# Side-chain changes in an antibody Fv directed at a single-stranded DNA-binding protein

The target is a single-stranded DNA-binding protein from a Lentisphaerota bacterium, or possibly one domain of it: MATLRLNQVVLGGNLTRDPVLRRLPSGSSVAEFGLAIDDGYTSKTGEQVKQTCFVDVVVWDRRAESVHAYLHKGDCVIVVGRLTYQSWVNDKGERRSRLRVTAHNLQFVGGGRRSEAEALSDDGAEISDPVEAGAPDDDLPF

The starting binder is an antibody Fv: VH: QVQLKQSGPGLVQPGGSLSITCTVSGFSLTSFDVHWVRQSPGKGLEWLGVILGNGSTYYNTPFTSRLSINKDNSKSQVFFKMNSLQSNDTAIYYCARRGQDLTGGFHYWGQGTLVTVSA VL: DIQMTQSPVILSVSPGERVSFSCRASQSVGHLVHWYQQRTNGSPRLLIKYANELASGIPSRFSGSGSGTDFTLSINSVESEDIADYYCQQAFNRTLTFGAGTKLELK

Computed backbone of the complex, before any changes:
Amino acid sequence: MATLRLNQVVLGGNLTRDPVLRRLPSGSSVAEFGLAIDDGYTSKTGEQVKQTCFVDVVVWDRRAESVHAYLHKGDCVIVVGRLTYQSWVNDKGERRSRLRVTAHNLQFVGGGRRSEAEALSDDGAEISDPVEAGAPDDDLPF
Amino acid sequence: QVQLKQSGPGLVQPGGSLSITCTVSGFSLTSFDVHWVRQSPGKGLEWLGVILGNGSTYYNTPFTSRLSINKDNSKSQVFFKMNSLQSNDTAIYYCARRGQDLTGGFHYWGQGTLVTVSA
Amino acid sequence: DIQMTQSPVILSVSPGERVSFSCRASQSVGHLVHWYQQRTNGSPRLLIKYANELASGIPSRFSGSGSGTDFTLSINSVESEDIADYYCQQAFNRTLTFGAGTKLELK
Repeated sequence: MATLRLNQVVLGGNLTRDPVLRRLPSGSSVAEFGLAIDDGYTSKTGEQVKQTCFVDVVVWDRRAESVHAYLHKGDCVIVVGRLTYQSWVNDKGERRSRLRVTAHNLQFVGGGRRSEAEALSDDGAEISDPVEAGAPDDDLPF
Repeated sequence: QVQLKQSGPGLVQPGGSLSITCTVSGFSLTSFDVHWVRQSPGKGLEWLGVILGNGSTYYNTPFTSRLSINKDNSKSQVFFKMNSLQSNDTAIYYCARRGQDLTGGFHYWGQGTLVTVSA
Repeated sequence: DIQMTQSPVILSVSPGERVSFSCRASQSVGHLVHWYQQRTNGSPRLLIKYANELASGIPSRFSGSGSGTDFTLSINSVESEDIADYYCQQAFNRTLTFGAGTKLELK
């Protein structure tokens, strides 16, 4: 019986924060950052509708070290990776889950004034990660 | 097979301009960045700048006022121009490419272009 | 800028000897250091990437080690074709810098 294995994501957007590097007890390195992807469109009546998709991106090992060193909030990148589902139980015993993109390729495409402006204010508000409810330091099991 | 081929050597008078063409093959200039590095007796290997796949450029700080890197993607050519050369700009100039990694090493180098700034 | 300091300036060895090249960064650069070989009249050739990974096509007598600020390139048995200049390069930030080089010569 053949099993289809297709899981690929290609994204382009701006970092919502500086990447955070962690070294796990196993000796593995991991870095995580948020990506803001402009997903706006023109409505049926001709109006520009602003939409932003926010995605958490994770990279492992040597790529994590490179990402942490090279990329900063507001930088524009292309990410190629796969969706990964993560679930865990936090220190309070609560079940948590999320989808992330695990990147296996990244390309820097710019950190110019346009990217910085998008990171600072789109409509008077700073571009940042969505608010994470009840997510203390212990909710990132990696 | 990835190759970078540079235009031939130059003799430049003080205050003059340098132009080097790097012609690439085996990859698309829209997919890979091209870097420029020079090598001189006084300062050794020096990174000068980069042109990204999308055409954005970044220059090493000492060169920002006199360095211009451009490209023609359809011709697979990168154009390096530097103005106001002085005797300490005498060097071998290289174009180079790294892999897709953000921080990868330069796996491919041009043959180098000797530039002499005569007094 | 991150300074990369190489020592010694010249290494003189006999064929078959083990040799080591030193490179020190002015600040921690993790594992983001590359090593190059340059023979007379040649372009630089990538030997070691990310401090300890052998680049494609490079003989196994070459190895690299180190992290943070101190890095070492080693040749476990020097051959006559290894006569060259050797350079380290940091890739920790966008402003890339190289060491001044170490010349390897045979006695």

Numbering runs sequentially along each chain, and binder residues are labelled VH or VL. All structures and binding outcomes are computed predictions, with no measured affinities behind them.

The site combines a helical stretch of the target (R62, E65, S66, V67, A69 and Y70), the loop residues L71 and H72, and strand residues that include D75 and N105 to G111. In the starting model, VL lies mainly along the helix and CDR-H2 meets the strand. Between them, VH L102 rests against target V67, Y70, L71, L106, Q107 and F108. Each variant is made from the template, the best design up to that point, and is compared with it.

## VL G30D

VL G30 in CDR-L1 only grazes target E65. With aspartate in its place, predicted binding is much weaker, and the model finds no reliable pose. The new carboxylate may repel E65, or the loop may need the backbone freedom of glycine.

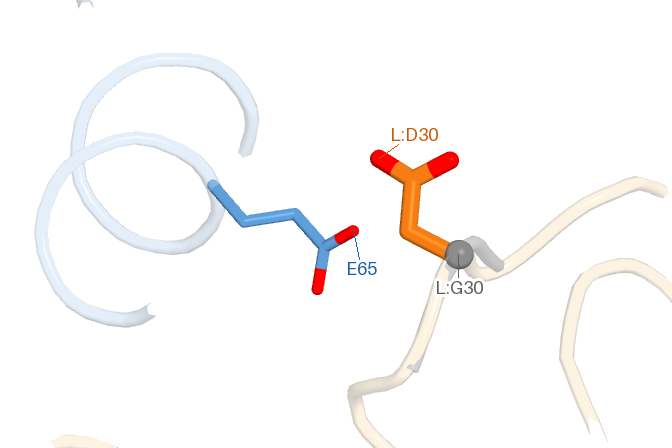
VL G30D is overlaid on the template pose near target E65, with the old side chain gray, the new one orange and target residues blue. The close-ups each come from a single predicted structure, whose polar contacts are dashed; the text counts only contacts that most of the models share.

## VL R94Y

VL R94 in CDR-L3 forms a salt bridge with target D75, hydrogen-bonds to the backbone of target Y70 and lies against Y70 and F108. Changing it to tyrosine is predicted to impair binding severely. No dependable complex emerges. A tyrosine ring could lie against the target's aromatics, but it brings no positive charge for D75, which may be the decisive loss.

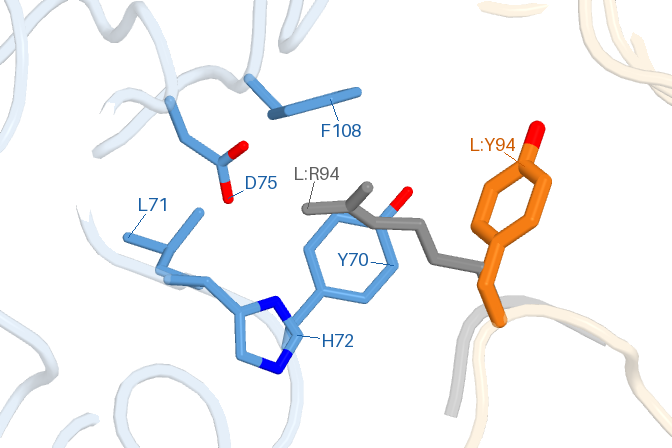
VL R94Y is overlaid on the template pose beside target Y70, D75 and F108.

## VL Y50D

VL Y50 in CDR-L2 rests against target R62 and here becomes aspartate. The modelled interface deteriorates.

The pose shifts, and VL D50 hydrogen-bonds to target S66 and Y70 and, through its backbone, to R62. New contacts appear elsewhere, including a bond from VH R98 to the target Y70 backbone. However, VH L52 and VH Y58 leave target F108, and VH N54 loses its bond to target V109. These losses along the strand probably outweigh the added polar contacts.

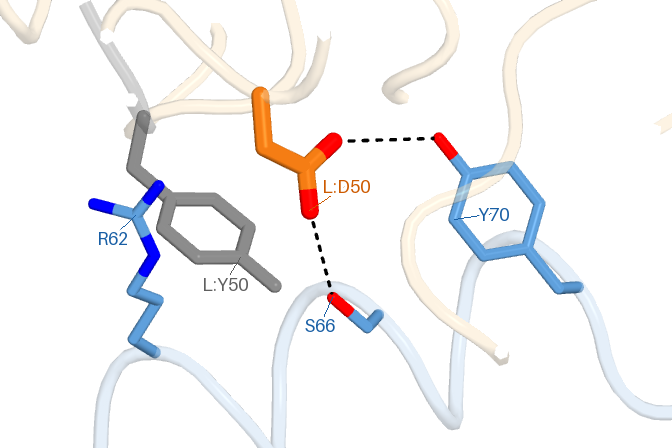
VL Y50D is shown with target R62, S66 and Y70.

## VH N54L

VH N54 in CDR-H2 touches target V109 and hydrogen-bonds to its backbone. Replacing it with leucine is expected to enhance affinity, and this variant becomes the template.

Leucine gives up the hydrogen bond but stays against V109, whose backbone now bonds to VH S56. The VH T30 backbone also gains a bond to target Q107, and VH Q100 gains one to target N105. The benefit plausibly comes from pairing valine with a nonpolar partner while neighbouring residues satisfy the strand's polar groups.

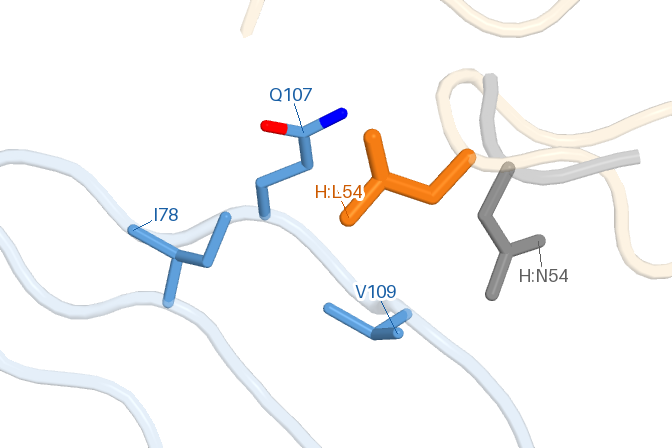
VH N54L is shown with target I78, Q107 and V109.

## VL R94W

Tryptophan replaces VL R94, which still engages target Y70, D75 and F108 in the new template. By the model, this variant is far less likely to bind. Its placement on the target is uncertain, suggesting that a larger aromatic surface cannot stand in for arginine's charge and hydrogen-bonding geometry.

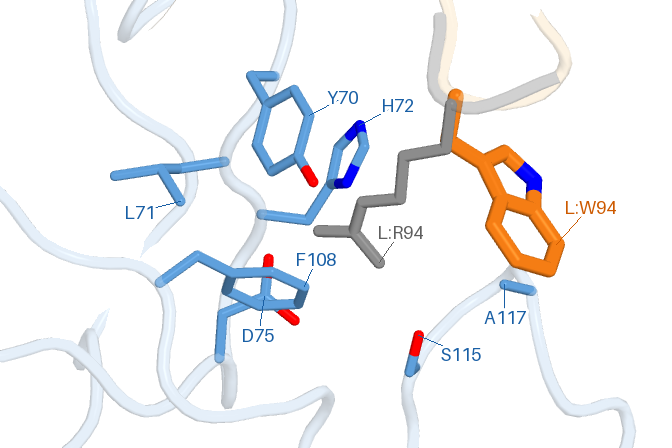
VL R94W is overlaid on the template pose among target Y70, H72, D75 and F108.

## VL R94D

This change reverses the charge of VL R94, the salt-bridge partner of target D75. Predicted binding is much weaker, with no well-defined pose. Aspartate is probably too short to reproduce the contacts with target Y70 and F108, and it may also repel D75.

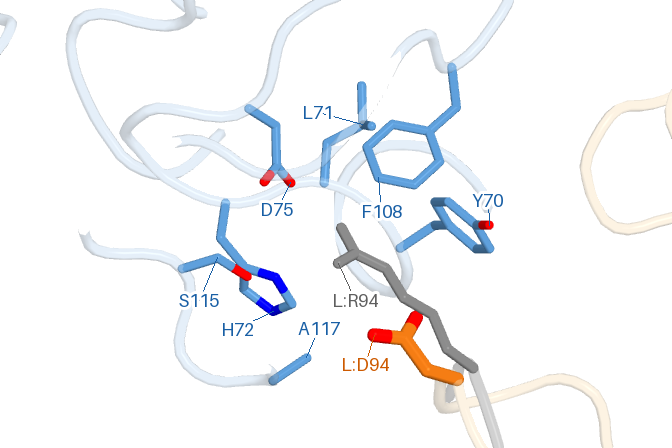
VL R94D is overlaid on the template pose near target Y70, D75 and F108.

## VL R94S

Small, neutral serine takes the place of VL R94 opposite target Y70, D75 and F108. The change is expected to reduce affinity sharply, and the model cannot settle on a bound arrangement. Because serine adds neither bulk nor negative charge, the simplest reading is that arginine's own interactions are needed.

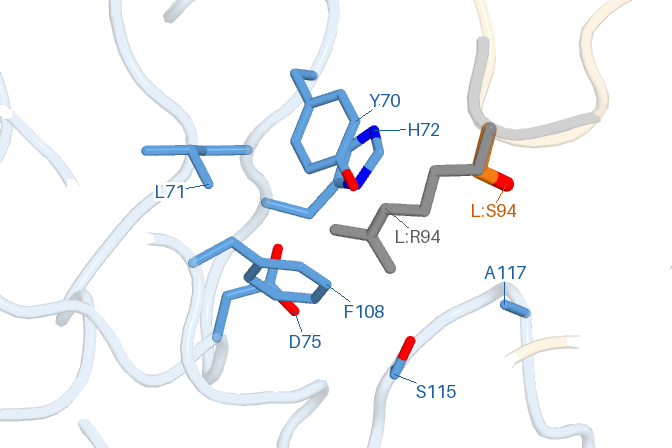
VL R94S is overlaid on the template pose facing target Y70, D75 and F108.

## VH Y58F

VH Y58 in CDR-H2 lies against target F108 and hydrogen-bonds to the backbone of target G111. Removing its hydroxyl to give phenylalanine leaves predicted binding about the same, so the template keeps tyrosine. VH F58 contacts both F108 and G111 without the hydrogen bond, which suggests that the ring supplies most of this position's value.

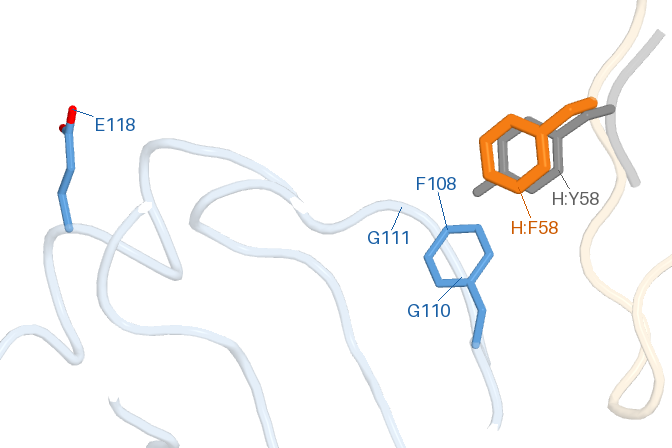
VH Y58F is shown with target F108, G110, G111 and E118.

## VH Q100Y

VH Q100 in CDR-H3, which hydrogen-bonds to target N105, becomes tyrosine. By the model, the variant is about as likely to bind as the template, and it is not carried forward. The ring only brushes target N105 and L106. The glutamine's bond therefore seems to contribute little.

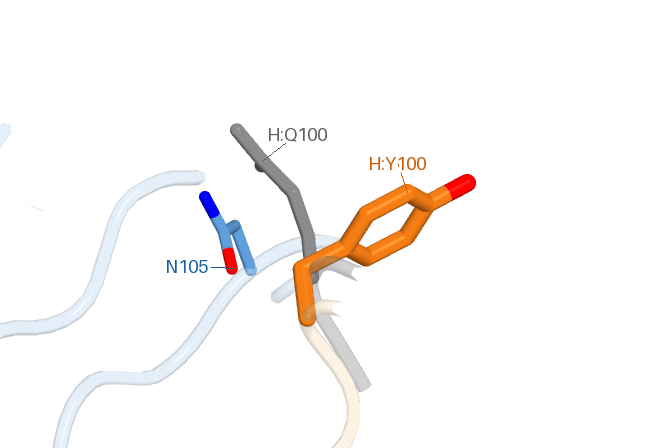
VH Q100Y is shown with target N105.

## VH T103L

VH T103 in CDR-H3 hydrogen-bonds to target S66 and fits against S66 and Y70. Leucine here is predicted to impair binding greatly. There is no trustworthy pose to inspect, but leucine lacks the hydroxyl that can pair with S66 and may be too large for the space beside the helix.

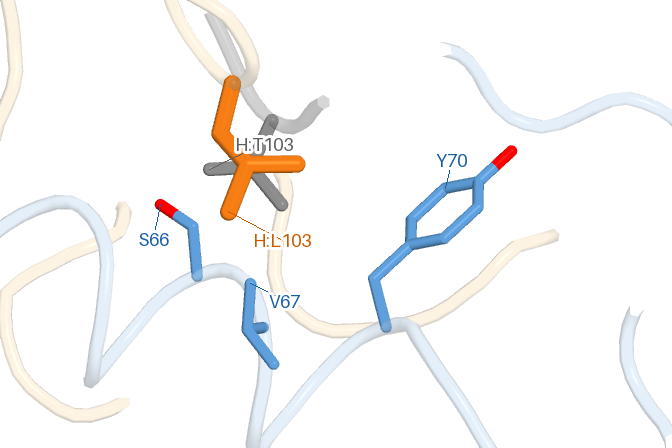
VH T103L is overlaid on the template pose beside target S66, V67 and Y70.

## VL N93T

VL N93 sits next to VL R94 in CDR-L3 and has no persistent contact with the target. With threonine at this position, predicted binding is stronger. The change joins VH N54L in the template.

VL T93 makes no lasting target contact either, and the bond between VH Q100 and target N105 disappears. The contacts do not explain the gain, although an indirect effect on the shape of CDR-L3 is possible.

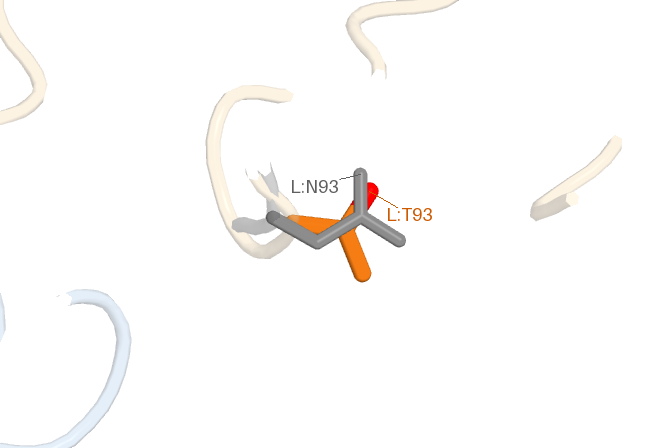
VL N93T is shown with no target residue close enough to draw.

## VL H31N

VL H31 in CDR-L1 lies against target E65 and hydrogen-bonds to it. When it becomes asparagine, the modelled interface deteriorates badly, leaving no reliable pose. Asparagine can also donate a hydrogen bond, so the reach, ring surface or possible positive charge of histidine may be what suits the glutamate.

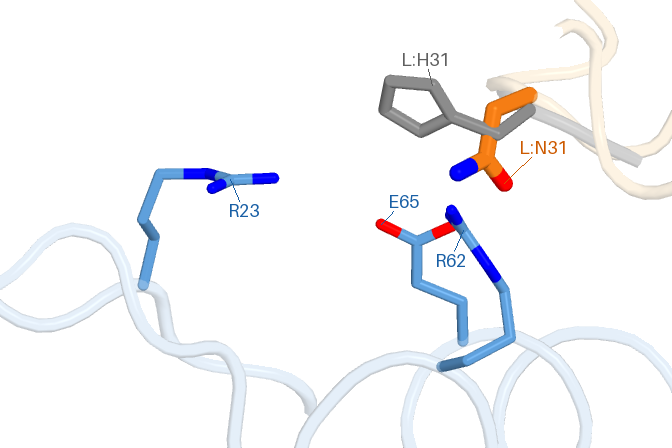
VL H31N is overlaid on the template pose near target R23, R62 and E65.

## VH G53N

VH G53 in CDR-H2 makes only glancing contact with target Q107. Introducing asparagine is expected to reduce affinity. VH N53 forms a hydrogen bond to Q107 and VL L32 regains contact with target S66, but the VH T30 backbone loses its own bond to Q107. The new side chain appears to trade one bond for another, perhaps at some cost to loop geometry.

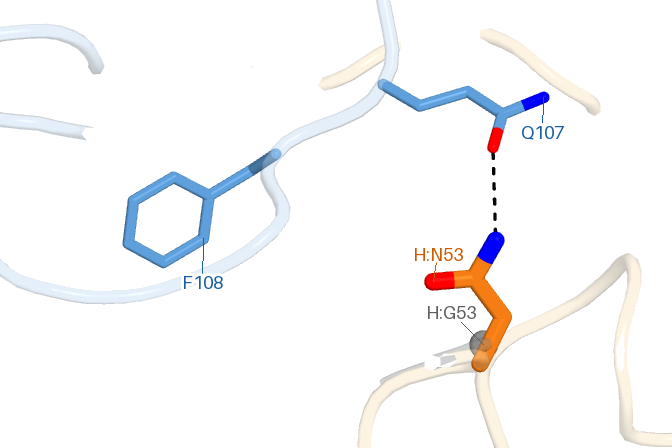
VH G53N is shown with target Q107 and F108.

## VL N52D

VL N52 in CDR-L2, just within reach of target R62, becomes aspartate. The variant is less likely to bind, by the model.

VL D52 forms a salt bridge with R62, and the pose moves. VH F32 gains contact with target Q107, and VH L52 with target V109 and G110. Meanwhile, the hydrogen bonds from VH T30, S56 and Y58 to target Q107, V109 and G111, respectively, are lost. The charge pair may be favourable locally while drawing VH out of alignment with the strand.

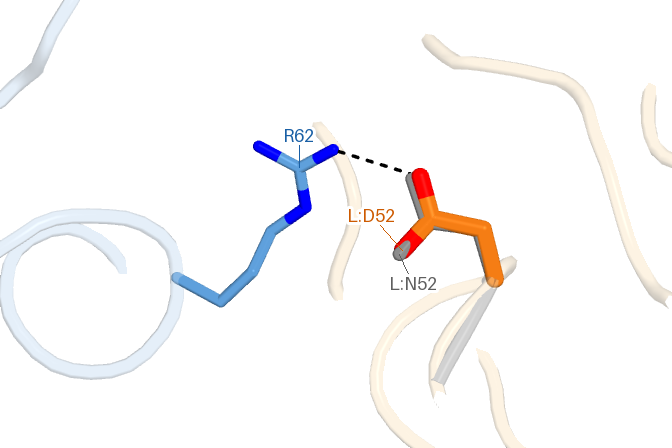
VL N52D is shown with target R62, with the template overlaid on the variant's pose.

## VL R94M

Methionine, long and flexible but uncharged, replaces VL R94 at its contacts with target Y70, D75 and F108. Predicted binding is far weaker, and no convincing complex forms. Length and nonpolar surface appear insufficient. Like tyrosine, tryptophan, aspartate and serine, methionine lacks the guanidinium group, the likely link to both D75 and the Y70 backbone.

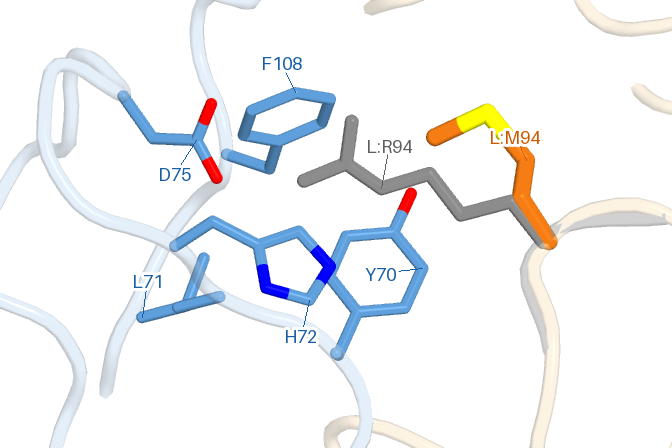
VL R94M is overlaid on the template pose beside target Y70, D75 and F108.

## The resulting design and its interface

The best design carries VH N54L + VL N93T: VH: QVQLKQSGPGLVQPGGSLSITCTVSGFSLTSFDVHWVRQSPGKGLEWLGVILGLGSTYYNTPFTSRLSINKDNSKSQVFFKMNSLQSNDTAIYYCARRGQDLTGGFHYWGQGTLVTVSA VL: DIQMTQSPVILSVSPGERVSFSCRASQSVGHLVHWYQQRTNGSPRLLIKYANELASGIPSRFSGSGSGTDFTLSINSVESEDIADYYCQQAFTRTLTFGAGTKLELK

Its predicted binding is much stronger than that of the starting Fv, although confidence in the modelled interface is only moderate.

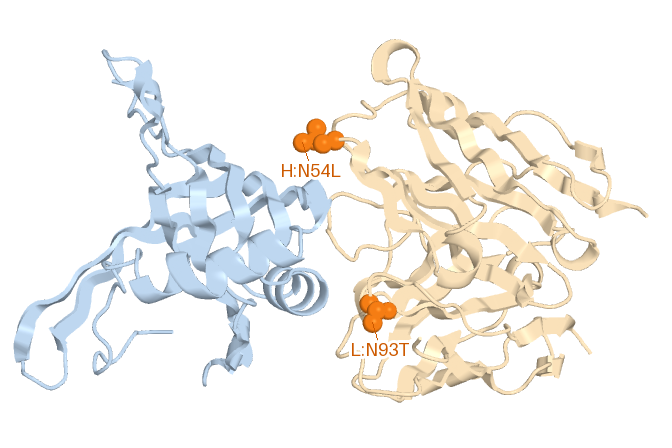
The whole final complex is shown with the target pale blue, the binder pale orange and the side chains changed by VH N54L + VL N93T as orange spheres.

The predictions most clearly favour arginine at VL 94, where it joins target D75, Y70 and F108. Along the helix, they favour histidine at VL 31 against target E65 and a small hydroxyl-bearing side chain at VH 103 against target S66, though each was compared with only one alternative. Tyrosine is preferred to aspartate at VL 50, beside target R62.

Along the strand, the model favours leucine at VH 54 against target V109 and accepts either tyrosine or phenylalanine at VH 58 against target F108. VH 100 tolerates glutamine or tyrosine, and threonine is preferred at VL 93 despite having no steady contact. VH L102 against target V67, Y70, L71 and F108, VH L52 against F108, VL F92 against target A69 and the salt bridge from VL E53 to target R62 also belong to the interface, but their importance is untested.

The predictions argue against replacing VL R94, putting aspartate at VL 30, 50 or 52, placing a larger nonpolar residue at VH 103, or exchanging VH G53 for asparagine. At this site, a new hydrogen bond or salt bridge is not expected to help if it displaces the existing contacts between VH and the target strand.